# Reading a nanobody interface with a bacterial CoA-binding domain-containing protein

The target, a CoA-binding domain-containing protein: MAESQDYEPMLEMQVVAVVGCSPDPAKPSCRVASYLMEAGYRVIPVNPKFEEILGERCYPDLRAIPEPVEVVDIFRKADQVLGVVQEAIAIKAKGVWIQDGIQAPEAARLAREHGLKVVVDDCIMRQHLSRFGR

The starting nanobody: EVQLVESGGGLVQPGRSLTLSCAASGFISDNDWMGWYRQAPGKQRELVAAIYKGYTAYIDSVRGRFTISRDNAKNSIYLQMNSLRPEDTALYYCARHEFNPSDGGVITYWGQGTQVTVSS

Numbering is sequential along each chain, with no antibody scheme. The site includes target loop residues P23 to P25, the region from K49 to G55, and helical residues such as C30, R31, S34, E38 and L129. Initially, binder W33 rests against target P25, C30, S34 and L54. Binder Y37 hydrogen-bonds to target D24, while binder Y52 and K53 engage target E38.

All structures and binding outcomes here are computed, not measured. Each variant is compared with the parent sequence, the best design so far.

## 1. A50M

Q: Binder A50, in CDR2, lies against target P25. What's the likely effect of A50M?

A: Likely a gain in binding, and the mutation is kept. Methionine still meets P25, and its longer, flexible chain may fill the space better.

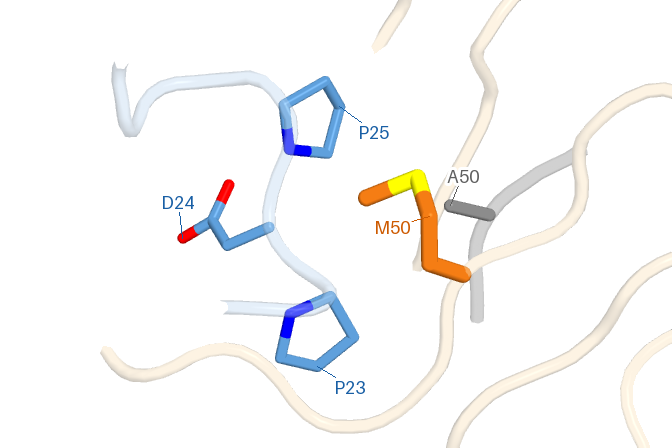
A50M is shown near target P23, D24 and P25, with the old side chain gray, the new one orange and target residues blue. In every panel, a dashed line is a polar contact in that particular model; a bond that most other predictions lack is treated as absent in the text.

## 2. S102D

Q: Binder S102, in CDR3, grazes target L129. What's the binding outcome of S102D?

A: A predicted improvement, so D102 joins the parent sequence. It too only grazes L129, and binder L47 loses its packing against target D24. These contacts don't explain the gain.

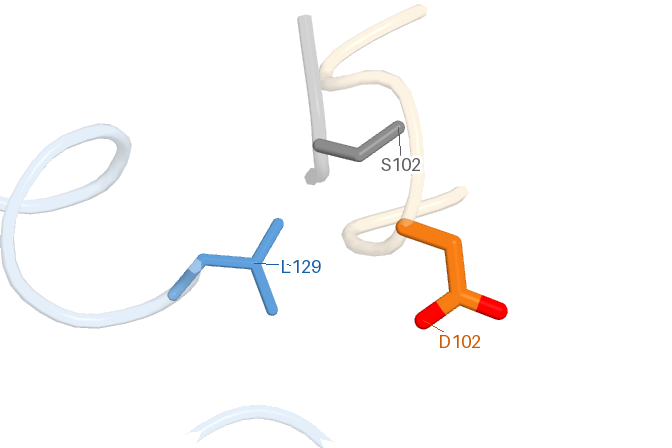
S102D is shown beside target L129.

## 3. W33Y

Q: Binder W33, in CDR1, covers target P25, C30, S34 and L54. How would binding shift with W33Y?

A: It would likely weaken sharply, so W33 stays. No reliable bound arrangement emerges. In this parent sequence, the smaller ring may leave too much of the patch uncovered.

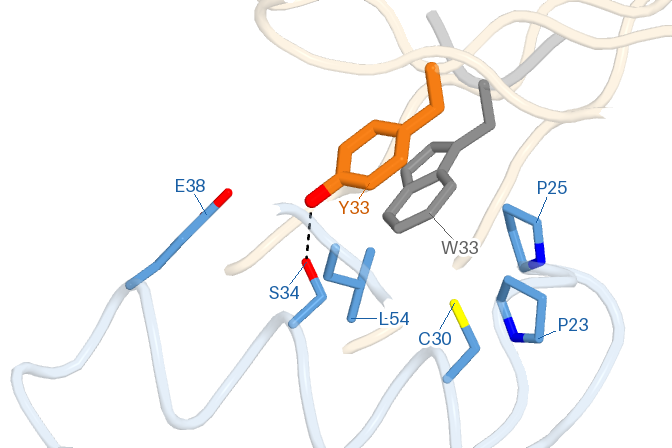
W33Y appears with target P25, C30, S34 and L54.

## 4. W33M

Q: Does W33M, replacing that same ring against target P25, C30, S34 and L54, make a weaker or a stronger binder?

A: A much weaker one is predicted, and the parent sequence stands. The binder cannot be placed with confidence. A flexible chain is presumably a poor substitute for a broad aromatic face.

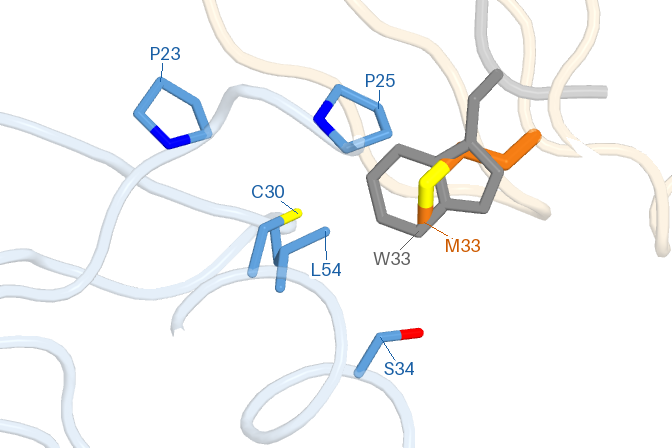
W33M is shown among target P23, P25, C30, S34 and L54.

## 5. Y52I

Q: In the parent sequence, binder Y52 of CDR2 leans on target L54. What's the likely effect of Y52I?

A: Likely a large loss in binding, so it is dropped. Isoleucine hardly reaches L54, although binder I59 gains contact with target F50. The shorter, branched side chain probably cannot reproduce the ring's packing.

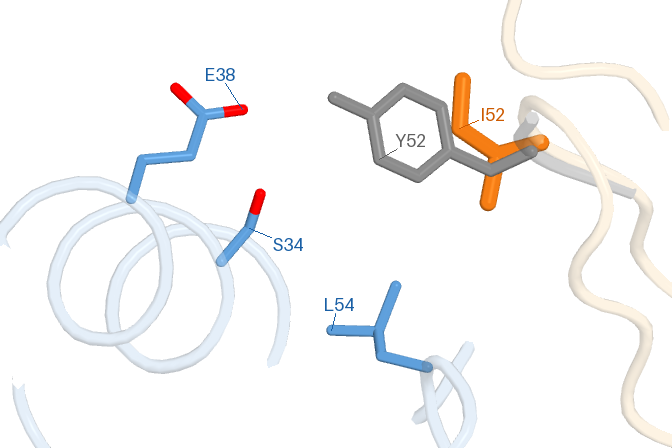
Y52I appears with target S34, E38 and L54.

## 6. M50Y

Q: Binder M50 sits against target P25. What's the binding outcome of M50Y?

A: A large predicted reduction, and M50 stays. The modelled complex is too uncertain to read, but a rigid ring may crowd a space that methionine can bend into.

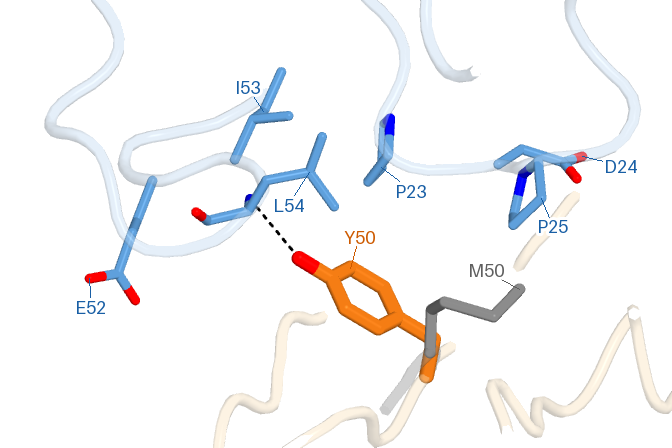
M50Y is shown near target P23 to P25 and E52 to L54.

## 7. W33Y+Y55S

Q: Binder W33 covers target P25, C30, S34 and L54, while binder Y55, in CDR2, touches target L54 and G55. How would binding shift with W33Y+Y55S?

A: It would probably strengthen, and both mutations are carried forward. Y33 hydrogen-bonds to the target's P23 backbone and still meets P25 and L54. S55 lies against target G55, and both S55 and the binder's T56 backbone hydrogen-bond to target E52.

Elsewhere, binder L47 settles against target P23 and D24, binder M50 eases off target P25, and binder K53 loses its salt bridge to target E38. Since W33Y alone fares badly, its effect depends on position 55. A small residue there may let the binder settle into a position that suits tyrosine.

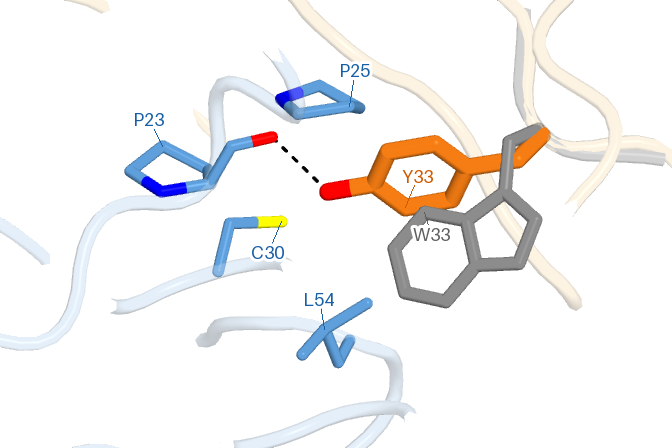
W33Y is shown with target P23, P25, C30 and L54, the old binder laid onto the new pose.

## 8. M50A

Q: Binder M50 now only brushes target P23 and P25. Does M50A make the binder weaker or stronger?

A: Much weaker, by prediction, so methionine remains. Alanine has no lasting target contact, and binder F99 loses target L54, though binder D102 gains target R134. Methionine may support the surrounding interface more than its light contacts suggest.

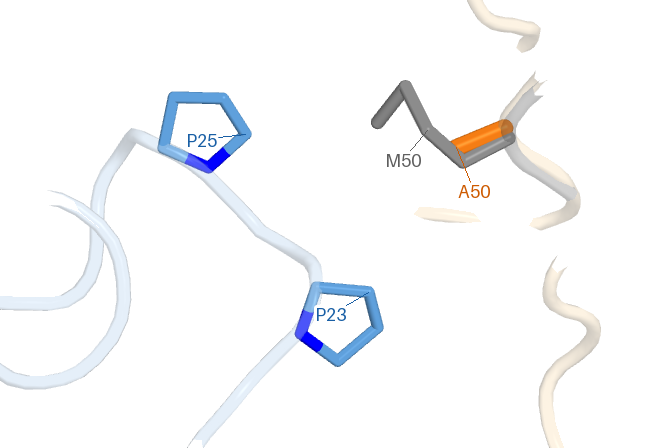
M50A appears beside target P23 and P25.

## 9. T108S

Q: Binder T108, in CDR3, makes no consistent contact with the target. What's the likely effect of T108S?

A: Likely no real change, and the parent sequence stands. Serine also stays clear, so the missing methyl group probably matters little.

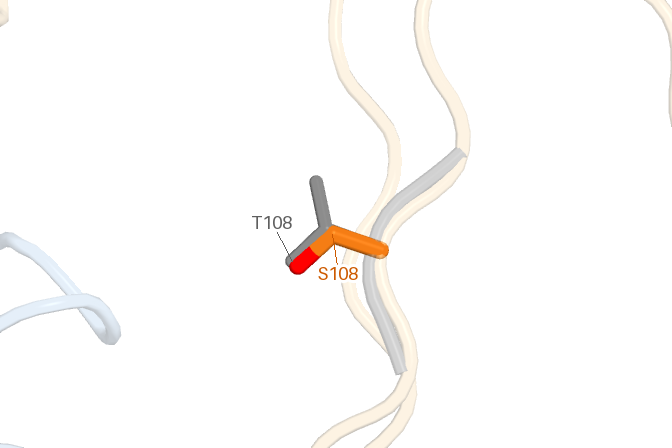
T108S is shown with no target residue close enough to draw.

## 10. K53R

Q: Binder K53, in CDR2, now lacks a steady target partner. What's the binding outcome of K53R?

A: No meaningful shift is predicted, so lysine stays. Arginine preserves the positive charge and likewise finds no partner.

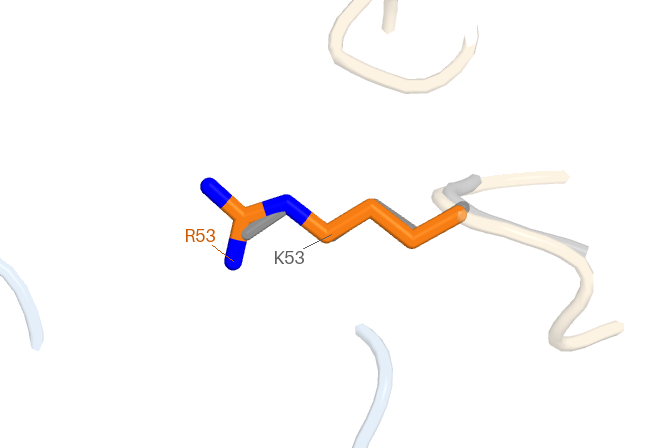
K53R is shown with no target residue in drawing range.

## 11. V106L

Q: Binder V106, in CDR3, nestles against target P25 and R31. How would binding shift with V106L?

A: It would likely weaken greatly, so valine is retained. Leucine touches the same residues, but the hydrogen bond from binder Y33 moves from target P23 to S34, and binder T56 loses its bond to target E52. The extra bulk seems to nudge the interface out of register.

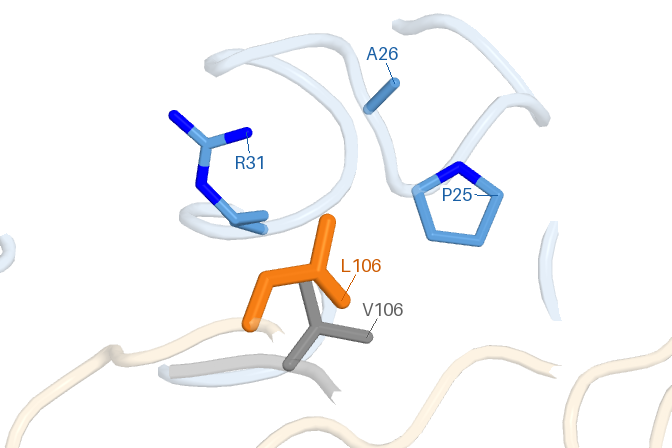
V106L appears with target P25, A26 and R31.

## 12. Y33K+F99V

Q: Binder Y33 bonds to the target's P23 backbone and touches P25 and L54. Binder F99, in CDR3, covers target P25, C30, S34 and L54. Does Y33K+F99V weaken or strengthen the binder?

A: It is expected to weaken it severely, and the pair is discarded. No dependable pose is found. Stripping both rings from a largely nonpolar patch while adding a charge is a plausible cause, though neither mutation is isolated.

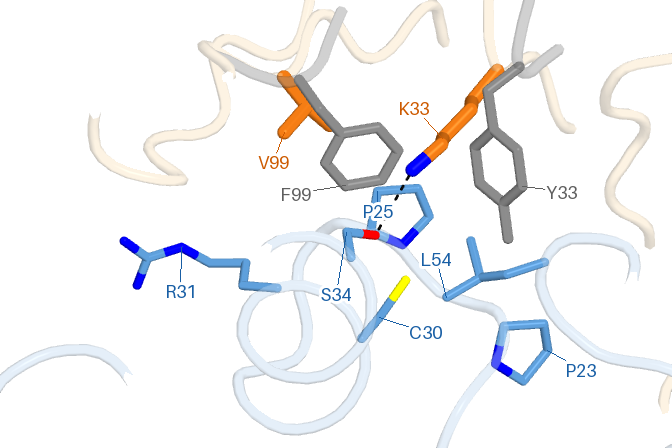
Y33K+F99V is shown among target P23, P25, C30, R31, S34 and L54.

## 13. K53R+T108S

Q: Neither K53 nor T108 of the binder steadily touches the target. What's the likely effect of K53R+T108S?

A: Likely no real change, and neither is adopted. Both new side chains remain off the interface, as they do separately.

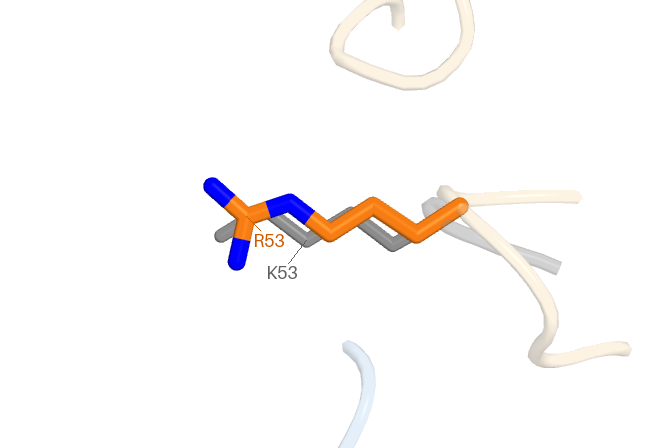
K53R is shown without any target residue near enough to include.

## 14. P101Q

Q: Binder P101, in CDR3, rests on target E38. What's the binding outcome of P101Q?

A: No meaningful shift is computed, so proline stays. Glutamine meets target Y35 and E38 and hydrogen-bonds to the Y35 backbone, while binder F99 gains target R31. Losing proline's rigidity may offset these added contacts.

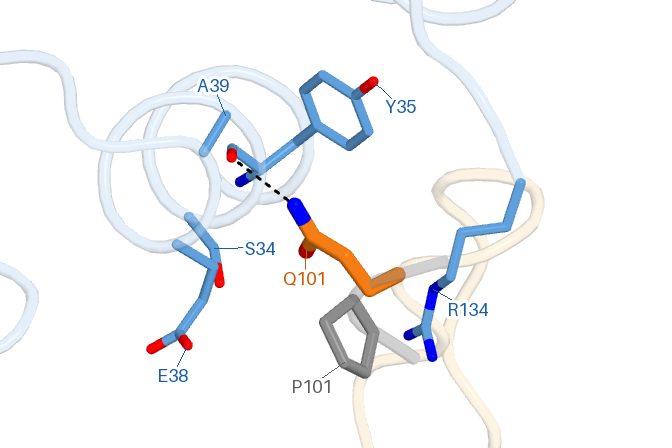
P101Q appears with target S34, Y35, E38, A39 and R134.

## 15. Y33W+S55V

Q: Binder Y33 bonds to the target's P23 backbone and meets P25 and L54, while binder S55 bonds to target E52 and meets G55. How would binding shift with Y33W+S55V?

A: It would likely weaken drastically, so the parent sequence holds. The binder's placement becomes uncertain. Both mutations remove a hydroxyl and add bulk, which may undo the fit, but their shares cannot be separated.

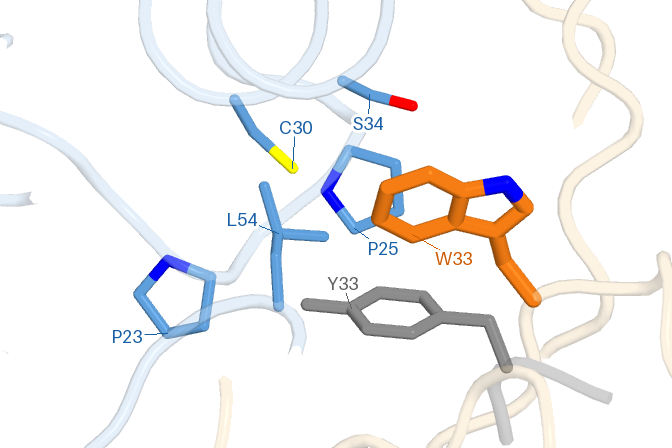
Y33W is shown with target P23, P25, C30, S34 and L54.

## 16. Y52W

Q: Binder Y52 lies against target L54. Does Y52W give a weaker or a stronger binder?

A: A weaker one is predicted, and tyrosine stays. Tryptophan reaches target L54 and G55, but binder T56 loses its bond to target E52 and binder F99 leaves L54. The larger ring may displace its neighbours.

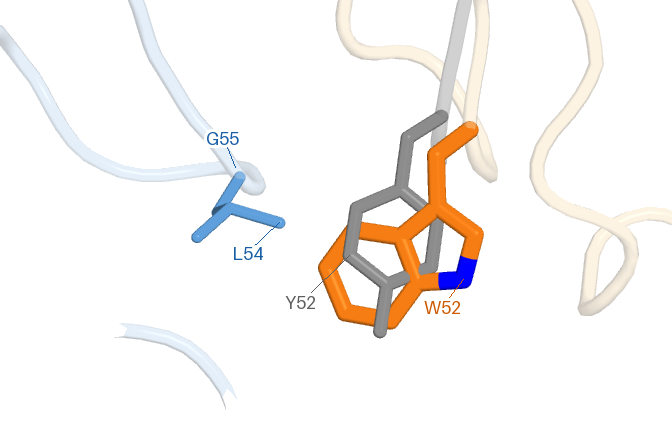
Y52W appears beside target L54 and G55.

## 17. D103N

Q: Binder D103, in CDR3, just skims target L129. What's the likely effect of D103N?

A: Likely no real change, so it is not kept. Asparagine skims L129 too, while the hydrogen bond from binder S55 switches from target E52 to the G55 backbone. The charge at 103 appears dispensable.

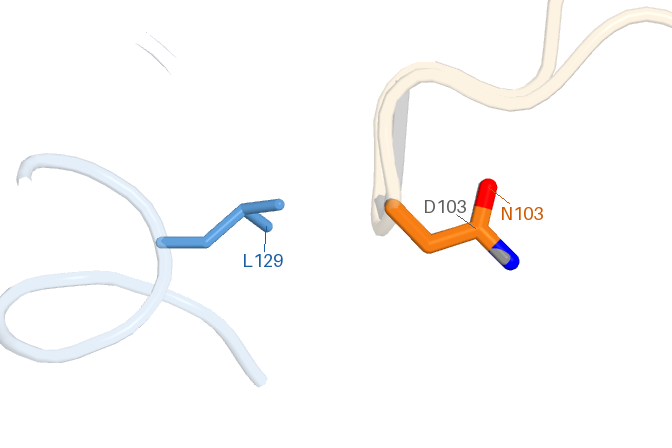
D103N is shown near target L129.

## 18. S55H+T56K

Q: Binder S55 and the backbone of T56 hydrogen-bond to target E52, and S55 touches target G55. What's the binding outcome of S55H+T56K?

A: A predicted reduction, so the pair is dropped. Histidine preserves serine's contacts and also lies against E52, but K56 loses the backbone bond and forms no salt bridge. Backbone positioning may matter more here than opposite charge, though either mutation could be responsible.

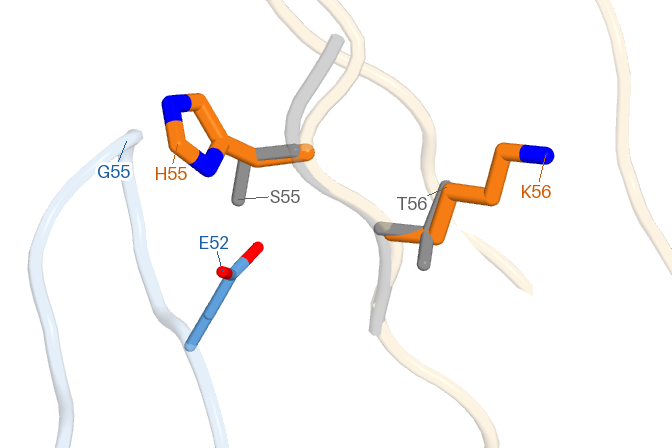
S55H+T56K appears with target E52 and G55.

## What this target wants from a binder

The best design is variant 7, carrying W33Y+A50M+Y55S+S102D. It is predicted to bind far better than the starting nanobody, with a confidently modelled interface.

Its sequence: EVQLVESGGGLVQPGRSLTLSCAASGFISDNDYMGWYRQAPGKQRELVAMIYKGSTAYIDSVRGRFTISRDNAKNSIYLQMNSLRPEDTALYYCARHEFNPDDGGVITYWGQGTQVTVSS

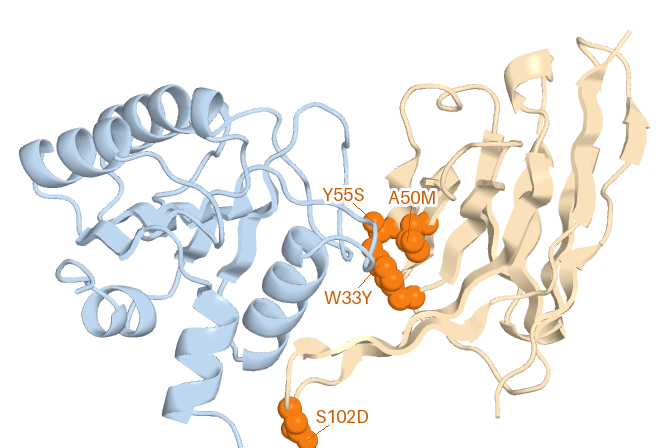
The final complex is shown with the target pale blue, the binder pale orange and side chains that differ from the start as orange spheres.

The predictions favor aromatic coverage of target P25, C30, S34 and L54, shared among binder Y33, Y52 and F99. Around that patch they favor hydrogen bonds: binder Y33 to the target's P23 backbone, binder Y37 to target D24, binder R63 to the target's K49 backbone, and binder S55 and the T56 backbone to target E52. Tyrosine at 33 is favored alongside the small serine at 55, but not alongside tyrosine.

Size matters in the modelled fit. Binder position 50 prefers flexible methionine to alanine or tyrosine, 52 prefers tyrosine to isoleucine or tryptophan, and 106 prefers valine to leucine. Aspartate is favored at 102 for reasons the contacts leave open, while the mutations tried at 53, 101, 103 and 108 make little difference. The predictions argue against removing the central rings or adding bulk that disturbs the binder's backbone bond to target E52.